# Fitting a nanobody to a Dabb family protein

An arginine on a helix of the target, a Dabb family protein from Myxococcia, meets acidic, polar and aromatic side chains of a nanobody all at once. Around it lie other charged residues and a mostly nonpolar patch. Every structure and every shift in binding described here is computed rather than measured.

Target sequence: MIERVVLIKLKPEFATDEQRAAIAETTAATLPQAEGVRALRIGTPADARTRRDWDLCLQVVLDDVDAVERYRVDRVHRAYADEFLKPLMAKIHVFNFERFEAVAVS

Starting nanobody: QVQLVESGGGLVQSGDSLRLSCTASGRTISEYDVGWYRQAPGKRRELVADIYISGGTYYADSVKGRFTISRDNTKDTVYLQMNSLKPEDTAVYYCNAFEFSEVQNYWGKGTQVTVSS

The two are predicted to dock like this:
């Protein structure tokens, strides 16, 4: 399992609470339909320290690195990234991590 | 509700060029990202090229430098210029219109391209 973490800084003109919420809603309605997405979590800044550097966090769960590639070139993801997100963003960082799960002690 | 009609397919020899056309009706082509896909016998349909509403393009690695996608909104038509054709380009070529906000795809019926050695 791969956890793909995406950090997005929006252009100043889009870095508002209203715009962050609207972008999150569009992301939630579209990106889960891309090839291979097992789960999606979307975050907006919880504090001013985070908001200084970042406006959105996407956490996408995919099966493996081959699934990451199929997702990356998928029509839904490409339209989201190249047409929806790219005009709004100032900066993006993308990371792919192998998921490591802890067992809860009850 | 967009209707798509492909044309320009045929039988050609290796090294030849063809231009495919995809003409929209019912809705204007300018409302969609448009792509060309192809399917050879016994294989899955694969992406060849896309052109976005913005004019940006995306190409499969197997066709980069040989194929060019273009859009003419005044004619409601998207073109695929295919140069330096190879036998492995033999397939049925399909036009696809994609609407991002509703995640909807519309397909044409396809046009056959056959490249002989």

Numbering runs sequentially along each chain and follows no antibody scheme. That arginine is target Arg75, and its starting partners are binder Asp50, Asn96 and Phe98. Of the nanobody's binding loops, CDR2 faces the target's charges, while CDR3 reaches across the nonpolar patch.

Each round changes the binder and compares it with the baseline, the best design so far.

## Round 1: p.Val103Met

Binder Val103, in CDR3, rests against target Thr30 and Gln33. Is p.Val103Met predicted to strengthen or weaken binding?

Result: Predicted to weaken it greatly, so the baseline stands. The variant cannot be placed reliably on the target. The longer side chain may be hard to accommodate in the interface as currently arranged.

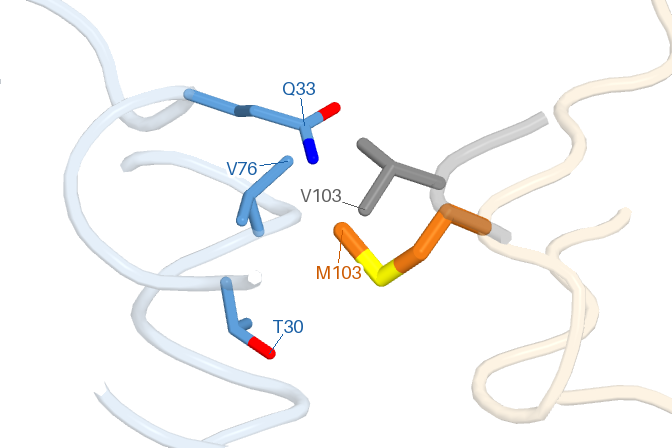
The p.Val103Met change, with the old side chain gray, the new one orange, and target Thr30, Gln33 and Val76 blue. These views use one predicted model apiece and draw its polar contacts as dashes; the discussion ignores those that don't recur across predictions.

## Round 2: p.Glu102Thr

Binder Glu102, also in CDR3, has no lasting contact with the target. What happens to binding with p.Glu102Thr?

Result: It likely goes up, and this variant becomes the baseline. Threonine finds no steady partner either, so contacts do not explain the gain.

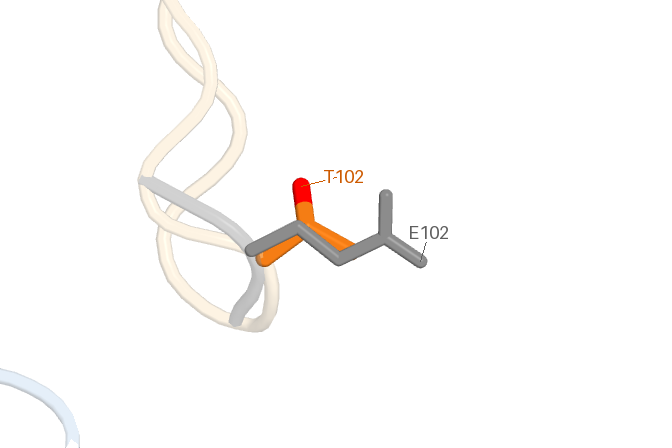
The p.Glu102Thr change, with no target residue near enough to draw.

## Round 3: p.Tyr52Leu

In CDR2, binder Tyr52 hydrogen-bonds to target Asp82 and lies against both Asp82 and Glu83. Verdict on p.Tyr52Leu?

Result: Predicted to be detrimental, leaving the baseline unchanged. Leucine touches target Arg78 and Asp82 but has no hydroxyl for the hydrogen bond. Binder Asp50 also loses its salt bridge to target Arg75, and binder Val103 its contact with target Val76. These losses may outweigh the new packing here.

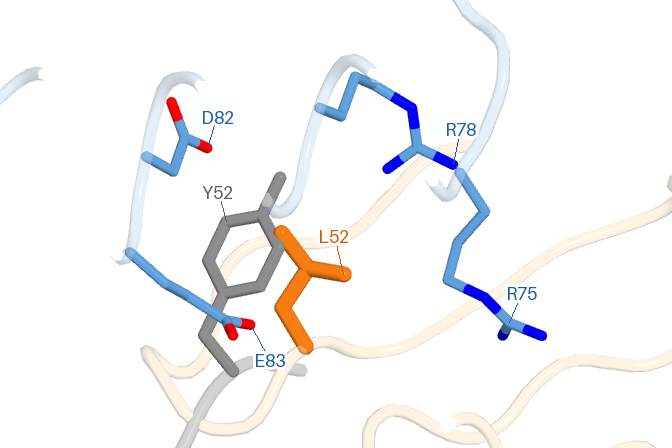
The p.Tyr52Leu change beside target Arg75, Arg78, Asp82 and Glu83.

## Round 4: p.Tyr52Leu and p.Val103Met

Binder Tyr52 meets target Asp82 and Glu83, while binder Val103 meets target Thr30, Gln33 and Val76. Are p.Tyr52Leu and p.Val103Met together predicted to strengthen or weaken binding?

Result: Predicted to strengthen it greatly, and both enter the baseline. Leucine sits against target Arg78 and Asp82, and methionine keeps valine's partners. Binder Ile53 loses a backbone hydrogen bond to target Glu83, and binder Phe98 and Phe100 part from target Val76 and Thr26, respectively.

The contacts do not account for the gain. Each change fared poorly alone, so the pair may let the loops settle in a way neither allows separately. Binder Thr102, absent when methionine was first tried, could also contribute.

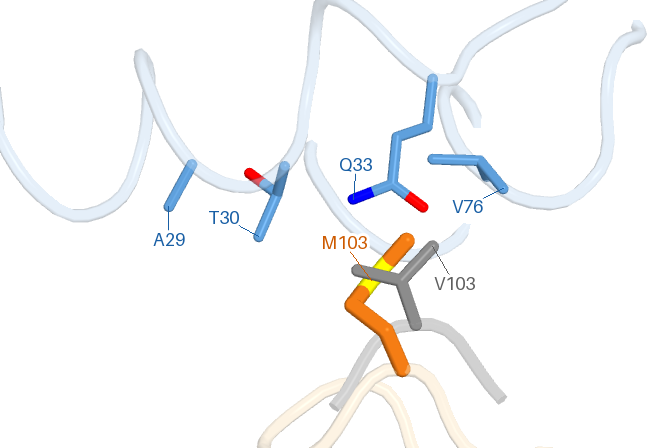
The p.Val103Met change beside target Ala29, Thr30, Gln33 and Val76.

## Round 5: p.Phe100Val

Binder Phe100, in CDR3, nestles among target Thr30, Ala79, Tyr80 and Phe84. What happens to binding with p.Phe100Val?

Result: It likely falls sharply, and phenylalanine stays. No dependable model of the complex emerges. Valine is nonpolar too, but probably too short to cover the patch that the ring spans.

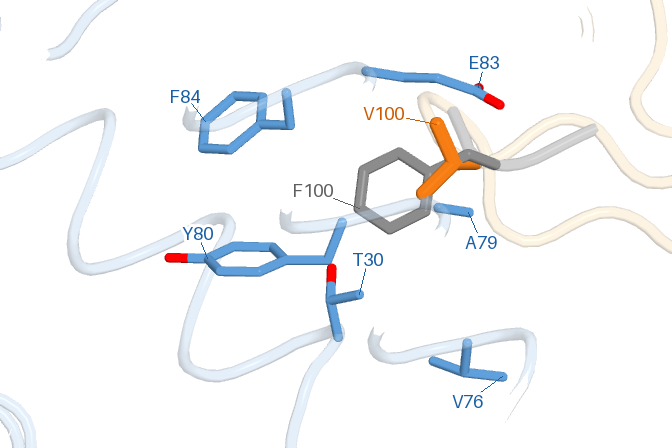
The p.Phe100Val change among target Thr30, Val76, Ala79, Tyr80, Glu83 and Phe84.

## Round 6: p.Asp50Ile

Binder Asp50, in CDR2, forms salt bridges with target Arg75 and Arg78. Verdict on p.Asp50Ile?

Result: Predicted to be highly detrimental, and not kept. The binder's position becomes uncertain. Isoleucine presumably leaves the arginines facing a hydrocarbon where they had a countercharge.

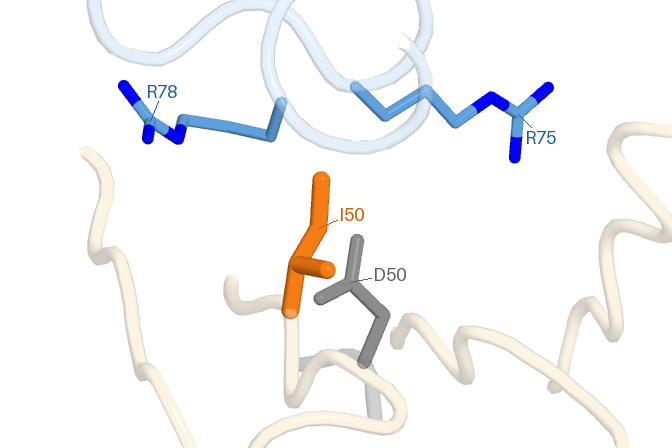
The p.Asp50Ile change beside target Arg75 and Arg78.

## Round 7: p.Leu52Phe

Binder Leu52 lies against target Arg78 and Asp82. Is p.Leu52Phe expected to strengthen or weaken binding?

Result: Expected to weaken it greatly, so leucine remains. No convincing bound arrangement is found. With binder Met103 present, leucine outperforms both phenylalanine and, judging from round 1, tyrosine, which suggests that a rigid ring fits poorly in this setting.

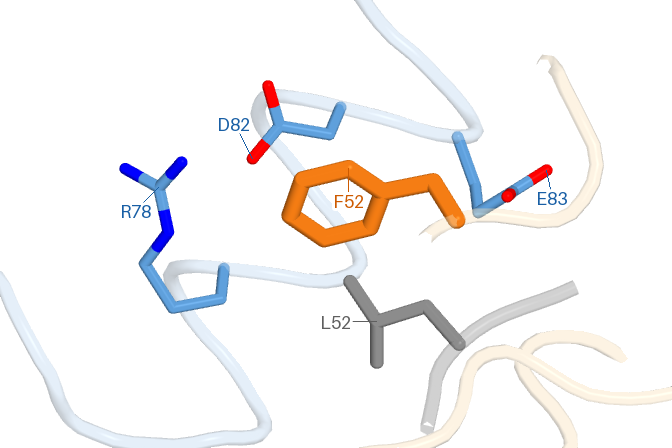
The p.Leu52Phe change beside target Arg78, Asp82 and Glu83.

## Round 8: p.Tyr58Ser

Binder Tyr58, in CDR2, leans on target Val73 and Arg78. What happens to binding with p.Tyr58Ser?

Result: It likely goes down, and the baseline keeps tyrosine. Serine only grazes target Arg78 and no longer reaches Val73, so the cost probably comes from losing the ring's broad surface.

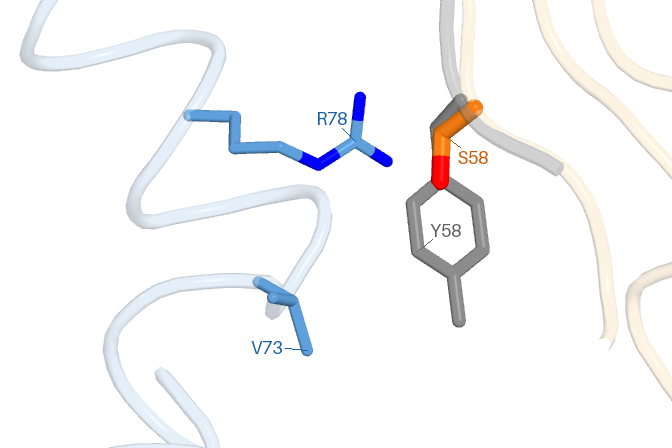
The p.Tyr58Ser change beside target Val73 and Arg78.

## Round 9: p.Tyr58His and p.Asn105Gly

Binder Tyr58 contacts target Val73 and Arg78, while binder Asn105, in CDR3, just brushes target Arg75. Verdict on p.Tyr58His with p.Asn105Gly?

Result: Predicted to be detrimental, and neither is kept. Histidine retains the ring's partners, glycine makes no stable target contact, and binder Phe98 regains target Val76. A more polar ring or a floppier loop could be responsible, but this round cannot separate them.

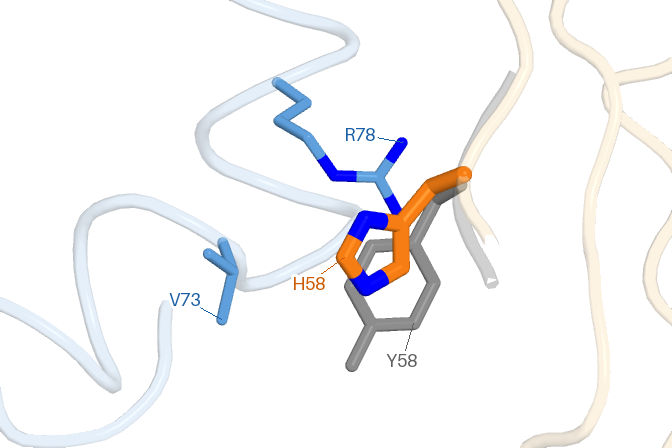
The p.Tyr58His change beside target Val73 and Arg78.

## Round 10: p.Asn96His

Binder Asn96, at the start of CDR3, hydrogen-bonds to target Arg75. Is p.Asn96His predicted to strengthen or weaken binding?

Result: Predicted to weaken it severely, so asparagine stays. The modelled complex is too uncertain to read. Histidine can also accept a hydrogen bond, but its ring may be too bulky or present the acceptor at an unsuitable angle.

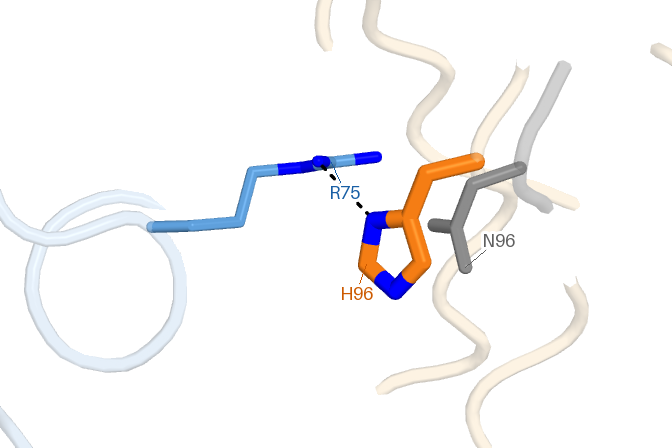
The p.Asn96His change beside target Arg75.

## Round 11: p.Phe100Ala

The ring of binder Phe100 covers target Thr30, Ala79, Tyr80 and Phe84. What happens to binding with p.Phe100Ala?

Result: It likely drops steeply, and the change is discarded. As with valine, the binder has no well-defined placement. Both results suggest that this patch needs a large nonpolar side chain.

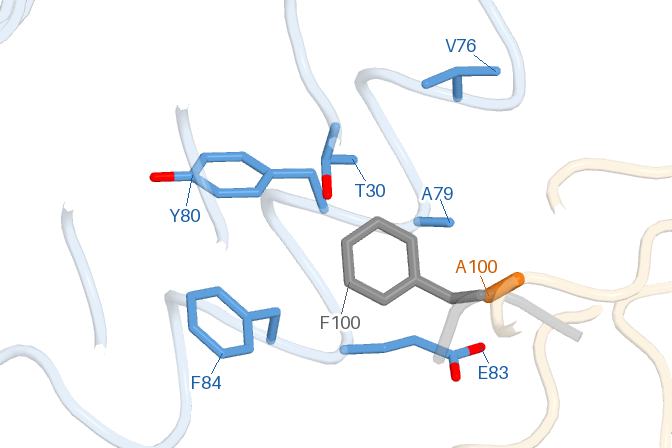
The p.Phe100Ala change among target Thr30, Val76, Ala79, Tyr80, Glu83 and Phe84.

## Round 12: p.Gly35Pro and p.Ser54Glu

Binder Gly35, in CDR1, lightly touches target Arg75, and binder Ser54, in CDR2, skims target Asp82. Verdict on p.Gly35Pro with p.Ser54Glu?

Result: Predicted to be strongly detrimental, and both are dropped. No trustworthy complex is obtained. Proline may distort the backbone, glutamate may repel target Asp82, or both may matter.

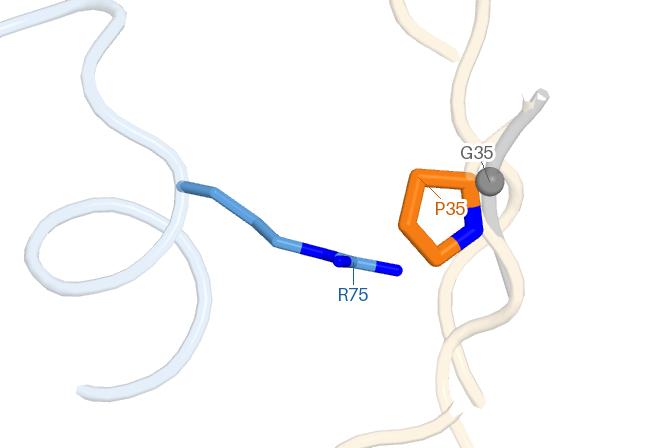
The p.Gly35Pro change beside target Arg75, with the variant laid onto the earlier design's pose.

## Round 13: p.Asp33Ser

Binder Asp33, in CDR1, makes a backbone hydrogen bond to target Arg75, and its negative charge sits near that of target Glu83. Is p.Asp33Ser predicted to strengthen or weaken binding?

Result: Predicted to weaken it greatly, so aspartate remains. Serine hardly reaches target Arg75, although binder Ile53 and Ser54 gain backbone hydrogen bonds to target Glu83. Holding the arginine may matter more than relieving an apparent charge clash.

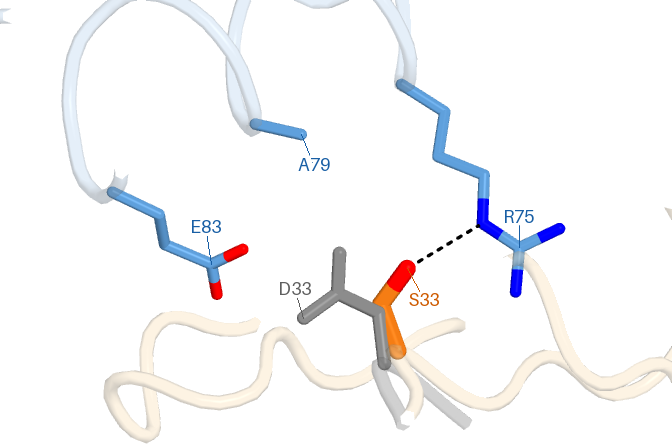
The p.Asp33Ser change beside target Arg75, Ala79 and Glu83.

## Round 14: p.Tyr58Phe

Binder Tyr58 still rests on target Val73 and Arg78. What happens to binding with p.Tyr58Phe?

Result: It likely stays about the same, and the baseline is unchanged. Phenylalanine keeps the same partners, and binder Asn105 gains a hydrogen bond to target Arg75. Set beside the serine result, this suggests that the ring matters and its hydroxyl is dispensable.

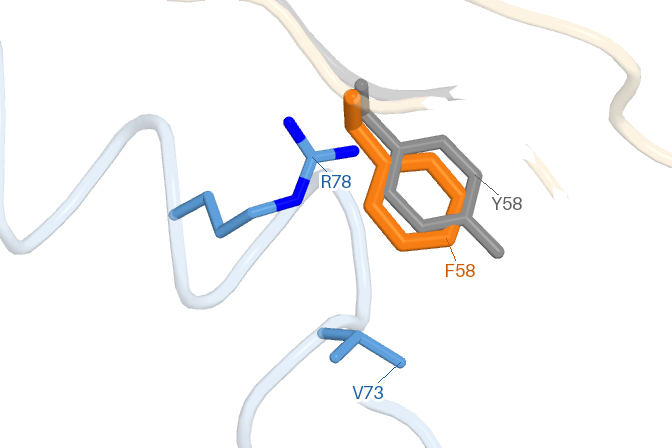
The p.Tyr58Phe change beside target Val73 and Arg78.

## Round 15: p.Phe98Asp

Binder Phe98, in CDR3, lies against target Arg75. Verdict on p.Phe98Asp?

Result: Predicted to be very detrimental, and not adopted. How the variant would dock is unclear. Aspartate could in principle pair with arginine, but it probably cannot replace the ring's broad packing, and burying its charge may be costly.

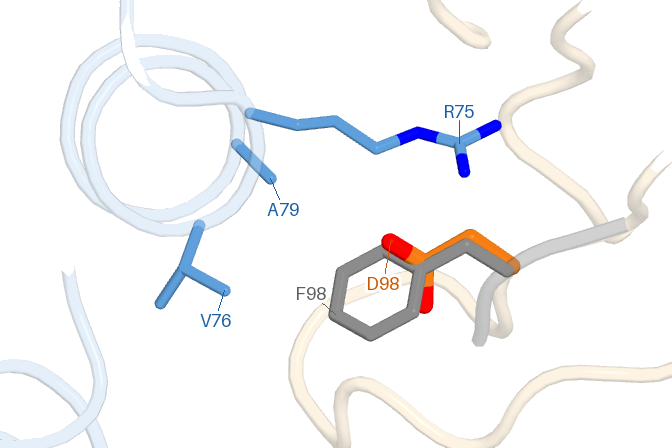
The p.Phe98Asp change near target Arg75, Val76 and Ala79, with the variant laid onto the earlier design's pose.

## Round 16: p.Gly56Ser

Binder Gly56, in CDR2, makes no consistent contact with the target. Is p.Gly56Ser predicted to strengthen or weaken binding?

Result: Predicted to strengthen it, and serine joins the baseline. It hydrogen-bonds to target Arg78, a plausible source of the gain, though other contacts shift too. Binder Leu52 trades target Asp82 for Arg75, binder Ser54 settles against target Asp82, binder Asn105 hydrogen-bonds to target Arg75, and binder Tyr58 leaves target Arg78.

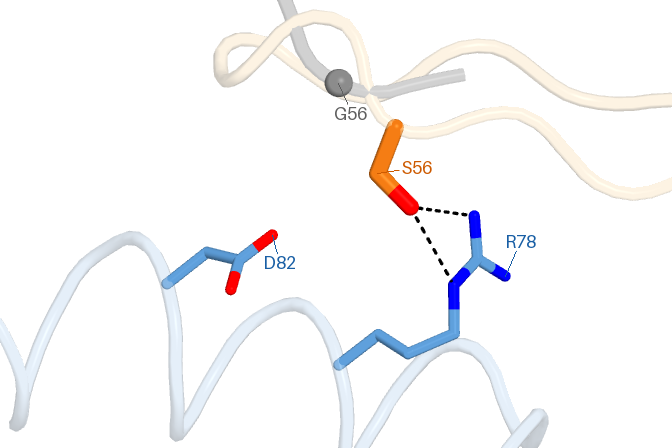
The p.Gly56Ser change beside target Arg78 and Asp82.

## Round 17: p.Ile53Asn and p.Ser54Tyr

In CDR2, binder Ile53 rests on target Glu83, while binder Ser54 touches and hydrogen-bonds to target Asp82. What happens to binding with p.Ile53Asn and p.Ser54Tyr together?

Result: It likely falls a long way, and neither is kept. The binder takes up no reliable position. Asparagine may give up useful packing, or tyrosine may crowd a spot suited to serine, but neither change is tested alone.

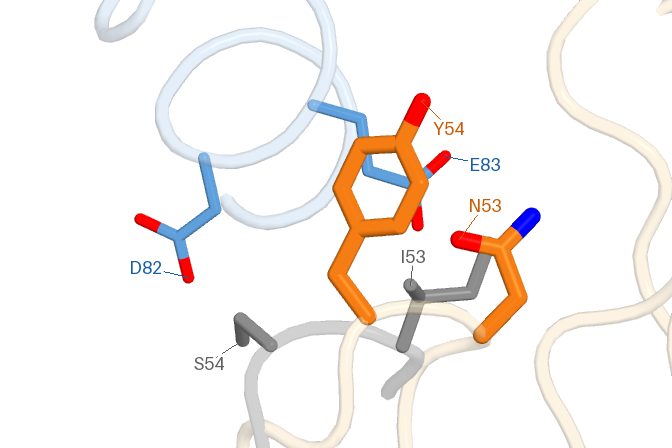
The p.Ile53Asn and p.Ser54Tyr changes beside target Asp82 and Glu83.

## Which design comes out best?

The baseline from round 16 does, carrying p.Tyr52Leu, p.Gly56Ser, p.Glu102Thr and p.Val103Met. It is predicted to bind far better than the starting nanobody, and its interface is modelled with confidence.

Final nanobody: QVQLVESGGGLVQSGDSLRLSCTASGRTISEYDVGWYRQAPGKRRELVADILISGSTYYADSVKGRFTISRDNTKDTVYLQMNSLKPEDTAVYYCNAFEFSTMQNYWGKGTQVTVSS

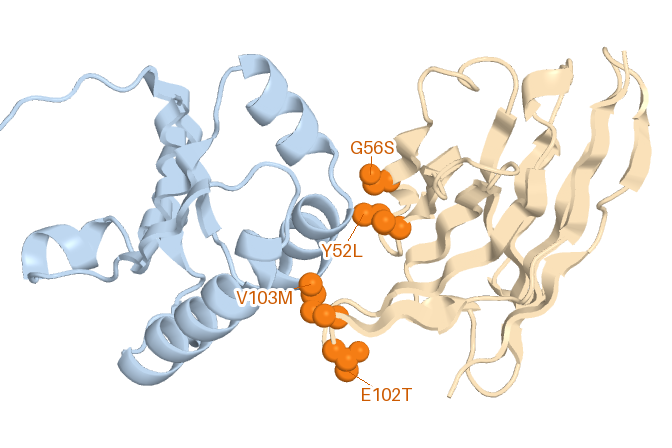
The whole final complex, with the target pale blue, the binder pale orange, and side chains that differ from the start as orange spheres.

## What does this target want from a binder?

The predictions favor surrounding the target's arginines with both polar partners and packing. Target Arg75 hydrogen-bonds to binder Asn96, Asn105 and framework Tyr37, with binder Phe98 and Leu52 alongside. Target Arg78 forms a salt bridge with binder Asp50 and a hydrogen bond with binder Ser56. Aspartate is also preferred to serine at binder position 33, despite nearby target Glu83.

On the nonpolar side, they favor a large ring at binder position 100, over target Thr30, Ala79, Tyr80 and Phe84, and either tyrosine or phenylalanine at binder position 58, against target Val73. Binder Met103 and Leu52 are favored as a pair, and binder Thr102 helps without a steady contact. Binder Ile53 and Ser54 cover the target's acidic Glu83 and Asp82.

The predictions argue against shrinking the binder's rings at 58 and 100, placing a ring at 96 or, with Met103 present, at 52, and making position 50 nonpolar or position 98 acidic.